# Designing an antibody against a DUF1830 domain-containing protein

Target, from Pleurocapsales: MPLNEQVVIDQTVNNMLCYYVNSTSKTQLIQVTDDLKVYWKKIVFPQQRILFEAVPEFKLEIQNNQPENIRVTKTILCQKLKVN

Starting Fv, numbered sequentially along each chain: VH: QVQLLESGGKLVKPGGSLRLSCAASGFTISSHEMIWIRQAPGKGLEWISYILFYDDEKIYADSLMGRFTISRDNAKNSLYLQMNSLRTEDTAVYYCARTDISPDESGQYFYHTDHWGQGTLVTVSS VL: DIVMTQSPLSLPVTPGEPASISCRSSQSLLDDDGNTYLEWYLQKPGQSPQLLIYLASNRYSGVPDRFSGSGSGTDFTLKISRVEAEDAGVYYCMQAFNVWITFGGGTKVEIK

Every structure here is computed, and every verdict on binding comes from scoring those models, not from measurement.

## The rim and the target's Q47 edge

Problem: What follows from heavy-chain S31D + F53L + Y109L with light-chain A96S?

Solution: The mutant ranks worse than the start and has no reliable pose. Heavy-chain F53 packs against target Y19, L81 and K82, and Y109 against target L17, so losing both rings may cost hydrophobic contact.

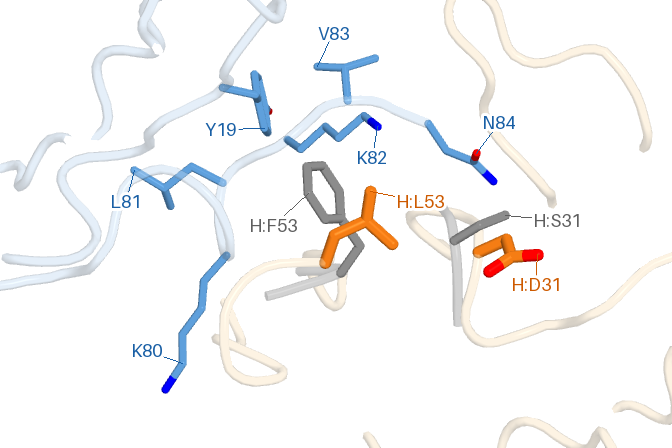
Heavy-chain F53L + S31D overlaid on the earlier pose near target Y19, K82 and N84, with old side chains gray, new ones orange and target residues blue. Throughout, dashed lines are the polar contacts of just the one model drawn; the description keeps to bonds found in a majority of the models.

Problem: How does heavy-chain S31D + E33Q with light-chain N98D + V99D fare?

Solution: It is a poorer predicted binder, with uncertain docking. Light-chain N98 and V99 both lie against target Q47, where two carboxylates may be costly to shield from water.

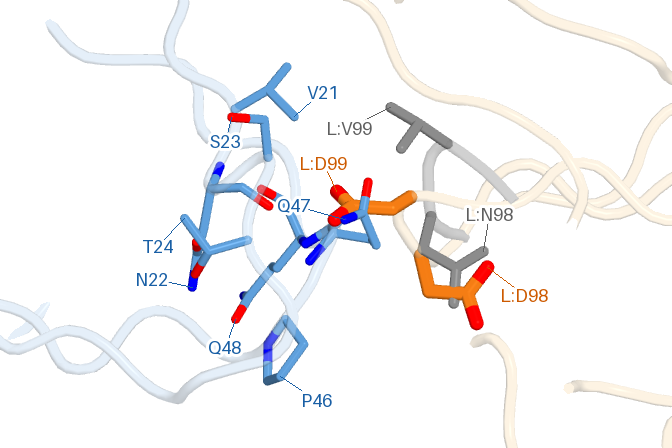
Light-chain N98D + V99D overlaid on the earlier pose near target V21 and Q47.

Problem: What about heavy-chain Y54L with light-chain V99P?

Solution: The pair underperforms in silico and cannot be placed confidently. Heavy-chain Y54 hydrogen-bonds to target V21's backbone, and light-chain V99 pairs backbones with target Q47. Leucine lacks the hydroxyl and proline the amide hydrogen, so both bonds are at risk.

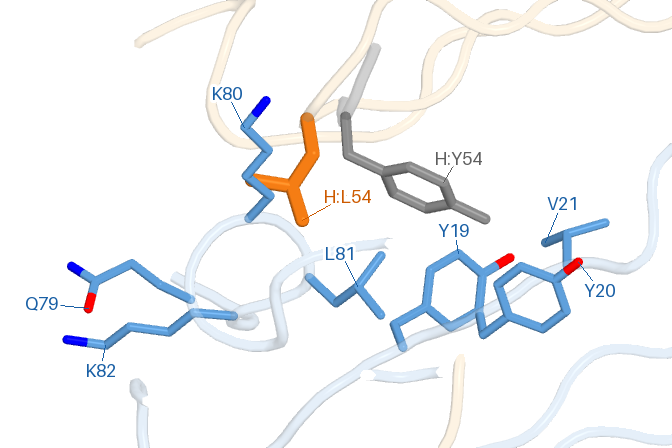
Heavy-chain Y54L overlaid on the earlier pose near target Y19, V21 and L81.

## The strands around target Y19

Problem: What comes of heavy-chain E33W + Y111E with light-chain V99E + W100S?

Solution: These swaps are computed to be unfavorable, leaving the pose unresolved. Heavy-chain Y111 covers target Y19, R49 and L51, and light-chain W100 meets target Q47. Glutamate and serine probably cannot replace those broad surfaces.

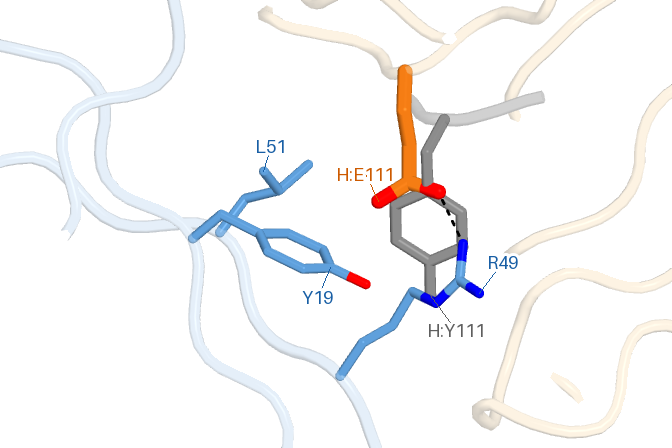
Heavy-chain Y111E beside target Y19, R49 and L51.

Problem: Where does heavy-chain Y50H + E57P + I101W + Y109I land?

Solution: It ranks worse, without a trustworthy complex. Histidine may fall short of heavy-chain Y50's hydrogen bond to target R49, and tryptophan may crowd I101's place against target Y19, L51 and V83.

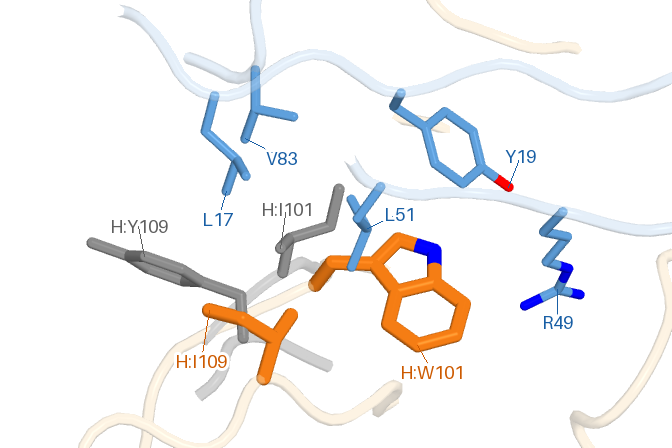
Heavy-chain I101W + Y109I overlaid on the earlier pose near target L17, L51 and V83.

Problem: What does heavy-chain E33I with light-chain W100E do?

Solution: It is predicted to destabilize the complex, and no clear pose emerges. An isoleucine side chain cannot make heavy-chain E33's hydrogen bond to target Y19, though losing the light-chain ring against target Q47 may also matter.

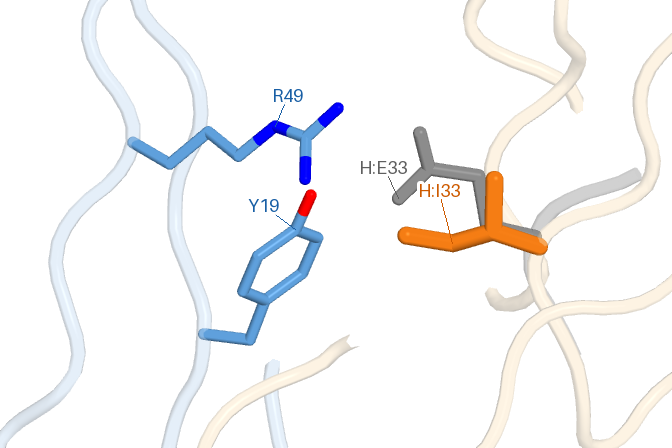
Heavy-chain E33I overlaid on the earlier pose near target Y19 and R49.

Problem: And heavy-chain Y111Q with light-chain I101P?

Solution: This is a poorer predicted binder whose placement is doubtful. Glutamine gives up the ring over target R49 and L51. Light-chain I101 only grazes target R49, but proline could distort its loop.

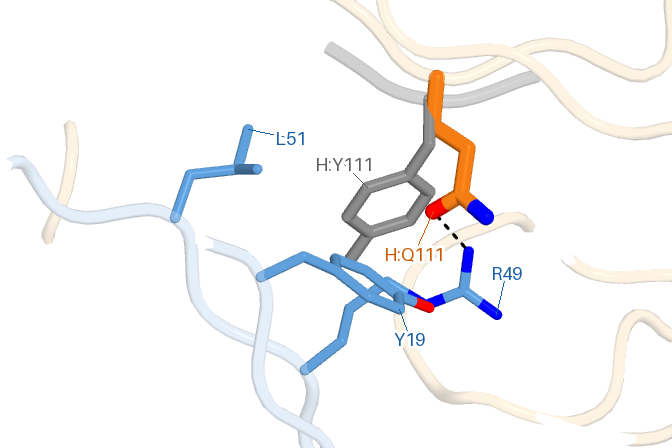
Heavy-chain Y111Q beside target Y19, R49 and L51.

Problem: How does heavy-chain L52V + E57R + I101P + Y109P compare?

Solution: It underperforms in silico, with no dependable pose. The swaps shorten the side chain on target V21, reverse the charge beside target S23 and put two prolines into CDR-H3. Any could be responsible.

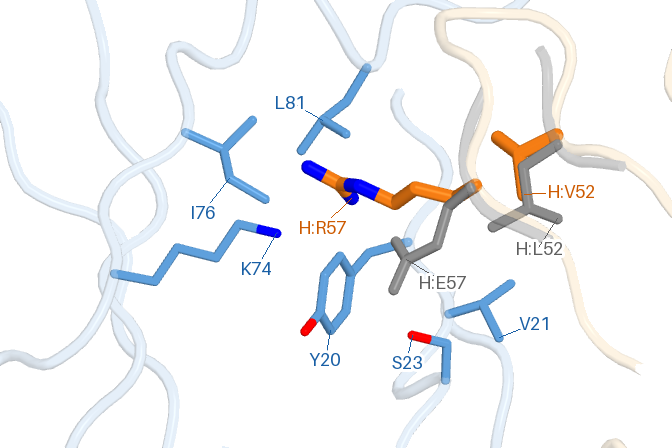
Heavy-chain E57R + L52V overlaid on the earlier pose near target V21 and S23.

Problem: What happens with heavy-chain Y109R and light-chain D33L?

Solution: The mutant ranks worse and docks ambiguously. Light-chain D33 has no consistent target contact, so suspicion falls on replacing the ring against hydrophobic target L17 with a charge.

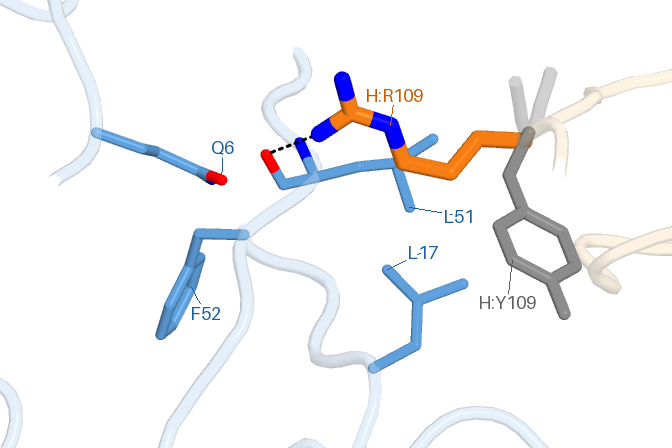
Heavy-chain Y109R near target L17 and L51.

## The light-chain loops and their neighbours

Problem: What results from heavy-chain I101V with light-chain D32H + V99T + I101L?

Solution: The rank is essentially unchanged, so the start remains the current lead. Light-chain T99, shaped like valine, keeps its packing and adds hydrogen bonds to target Q47. Meanwhile light-chain H32 forfeits the salt bridge to target K42, and heavy-chain V101 loses target Y19. Gains and losses may cancel.

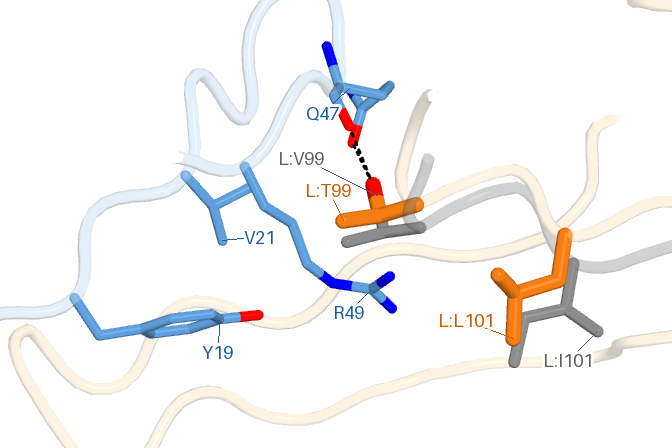
Light-chain V99T + I101L near target V21, Q47 and R49.

Problem: How does heavy-chain E33D + G107R with light-chain D31H + F97T fare?

Solution: It is a better predicted binder and becomes the current lead. Heavy-chain D33 keeps the hydrogen bond to target Y19. Light-chain H31 newly packs on target Q48 and bonds to target R49's backbone, while light-chain T97 only brushes R49 and heavy-chain R107 makes no lasting contact.

Further hydrogen bonds join heavy-chain Y50 to target Y19, light-chain D32 to target Q48 and light-chain A96's backbone to target R49, although heavy-chain Y111 leaves target Y19. This richer network plausibly explains the gain, but no swap is isolated.

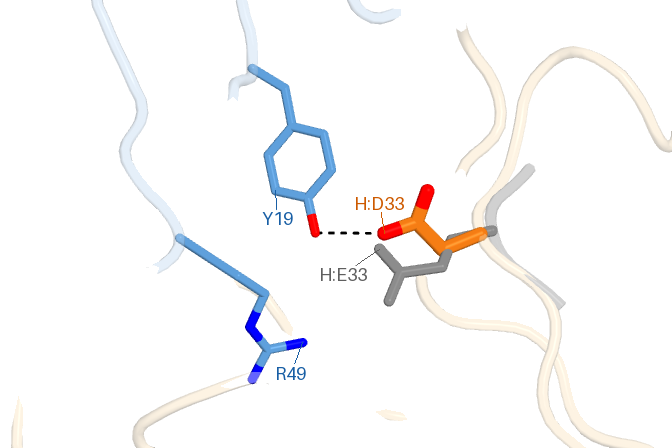
Heavy-chain E33D beside target Y19 and R49.

Problem: What does heavy-chain E57T with light-chain T97G do to the current lead?

Solution: It ranks far worse, and the pose becomes uncertain. Threonine may not reach heavy-chain E57's hydrogen-bond partner, target S23, and glycine may loosen CDR-L3.

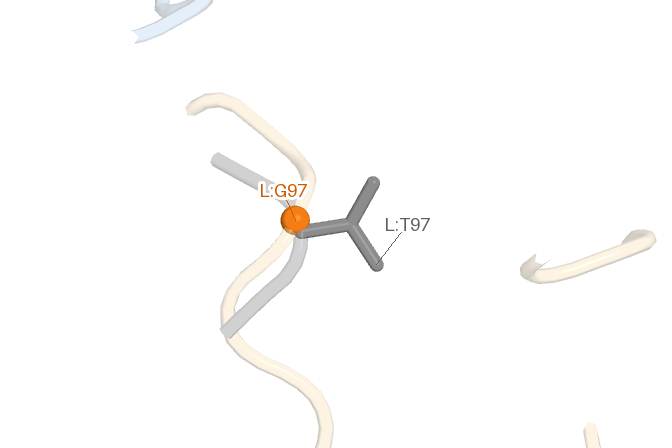
Light-chain T97G overlaid on the earlier pose, with no target residue close enough to draw.

## The heavy-chain loops

Problem: What about heavy-chain I59N + I101R?

Solution: The pair is computed to be strongly unfavorable and yields no credible pose. Heavy-chain I59 rests on target S23, and I101 on target Y19, L51 and V83. A charge probably suits that last hydrophobic patch badly.

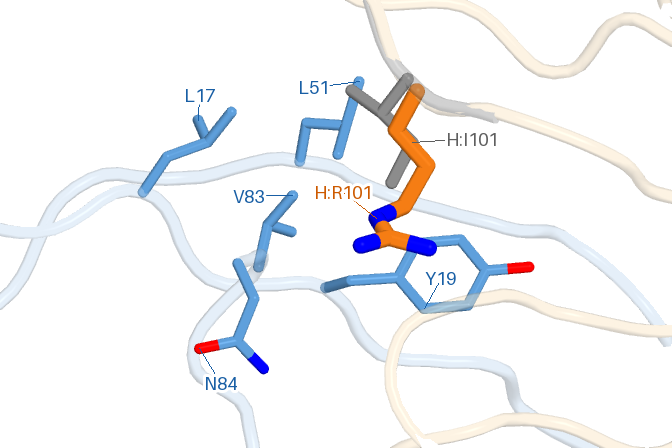
Heavy-chain I101R overlaid on the earlier pose near target Y19, L51 and V83.

Problem: Where does heavy-chain F53M + F110W rank?

Solution: It ranks worse, with its docking unsettled. Flexible methionine may cover target Y19 and K82 less well than a flat ring, and tryptophan adds bulk where heavy-chain F110 hardly reaches target L51.

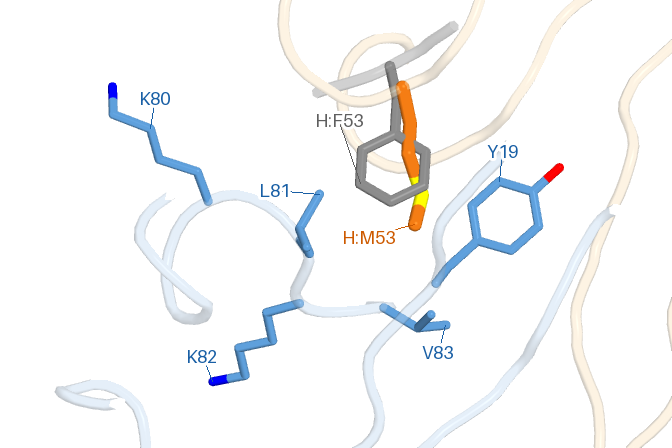
Heavy-chain F53M near target Y19, L81 and K82.

Problem: What follows from heavy-chain L52I + T99I?

Solution: This mutant outperforms the current lead by a wide margin in silico and replaces it. Heavy-chain I52 packs on target V21 as leucine does, and I99, like threonine, only skims target R49. Heavy-chain Y54 gains target K80, but F53 loses target L81, D55 its salt bridge to target K74, and light-chain V99 its contact with target V21. These contacts do not explain the gain; better internal support for the loops is one possibility.

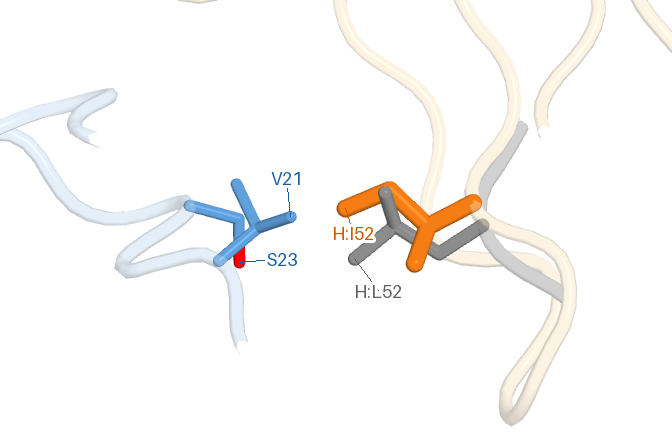
Heavy-chain L52I beside target V21 and S23.

Problem: How does heavy-chain D33G + F53Q + Y54D + E57S compare?

Solution: It is a much poorer predicted binder and finds no firm pose. The swaps remove a hydrogen bond and two rings from around target Y19, probably stripping away much of the central contact.

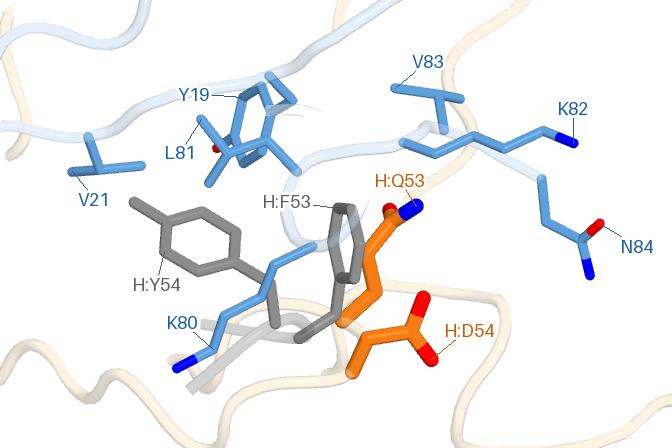
Heavy-chain Y54D + F53Q overlaid on the earlier pose near target Y19, V21 and K82.

Problem: What comes of heavy-chain Y109N with light-chain V99L?

Solution: They are predicted to destabilize the complex greatly. The pose shifts: heavy-chain N109 lets go of target L17, and light-chain L99 trades packing on target Q47 and R49 for target S23. Heavy-chain Y50 loses its bond to target Y19. New contacts, including heavy-chain P103 on target L17, apparently fail to compensate.

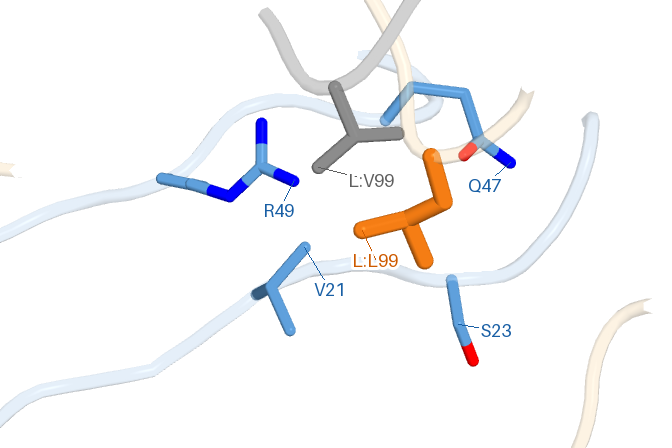
Light-chain V99L near target S23, Q47 and R49.

Problem: What does heavy-chain S31Y + D56G do?

Solution: It ranks better and becomes the current lead. Heavy-chain Y31 packs against target N84, which serine by now scarcely reaches, while position 56 has no stable contact either way. Heavy-chain Y109 adds target L51, and Y54 releases target K80. The ring's reach may help, as may glycine's flexibility.

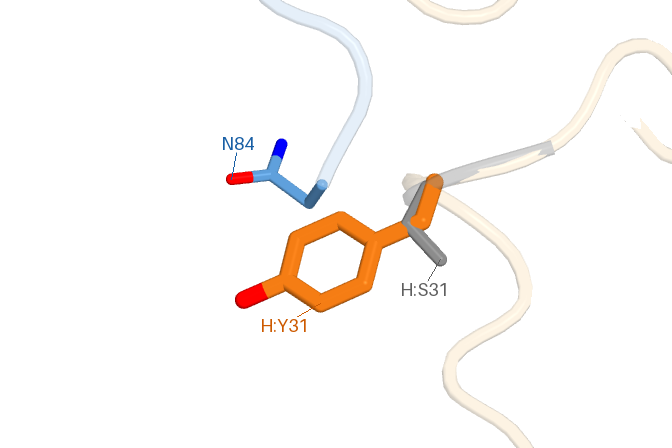
Heavy-chain S31Y beside target N84.

## The whole interface

The best design carries heavy-chain S31Y + E33D + L52I + D56G + T99I + G107R and light-chain D31H + F97T. It ranks far better than the start, with a confidently predicted interface.

Final sequence: VH: QVQLLESGGKLVKPGGSLRLSCAASGFTISYHDMIWIRQAPGKGLEWISYIIFYDGEKIYADSLMGRFTISRDNAKNSLYLQMNSLRTEDTAVYYCARIDISPDESRQYFYHTDHWGQGTLVTVSS VL: DIVMTQSPLSLPVTPGEPASISCRSSQSLLHDDGNTYLEWYLQKPGQSPQLLIYLASNRYSGVPDRFSGSGSGTDFTLKISRVEAEDAGVYYCMQATNVWITFGGGTKVEIK

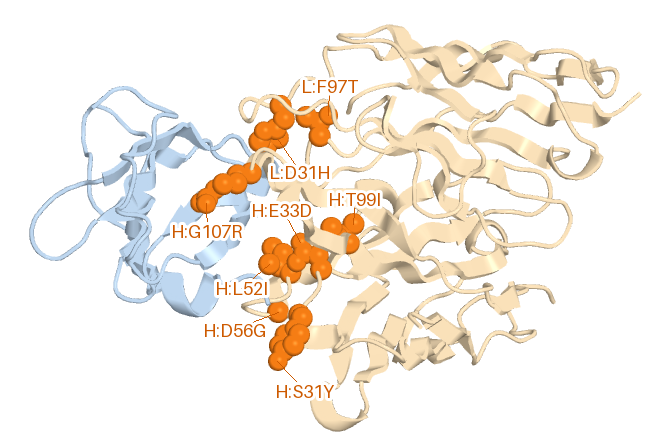
The final complex, with the target pale blue, the binder pale orange and changed side chains as orange spheres.

The predictions favor surrounding target Y19 with heavy-chain rings at 53 and 54 and hydrogen bonds from D33 and Y50. Branched hydrophobic side chains suit heavy-chain 52, against target V21, and 101, against target L51 and V83. Heavy-chain tyrosines at 31, 109 and 111 cover target N84, L17 and R49 respectively, and in the final model heavy-chain R107 forms a salt bridge with target E53.

Along target Q47 to R49, the models favor hydrogen bonds from light-chain H31 and the CDR-L3 backbone, with valine or perhaps threonine at light-chain 99, and light-chain D32 paired with target K42. Because the swaps come in groups, these preferences are inferences. The predictions argue against removing the contacting rings, placing charges on the hydrophobic patches and introducing prolines at contact positions.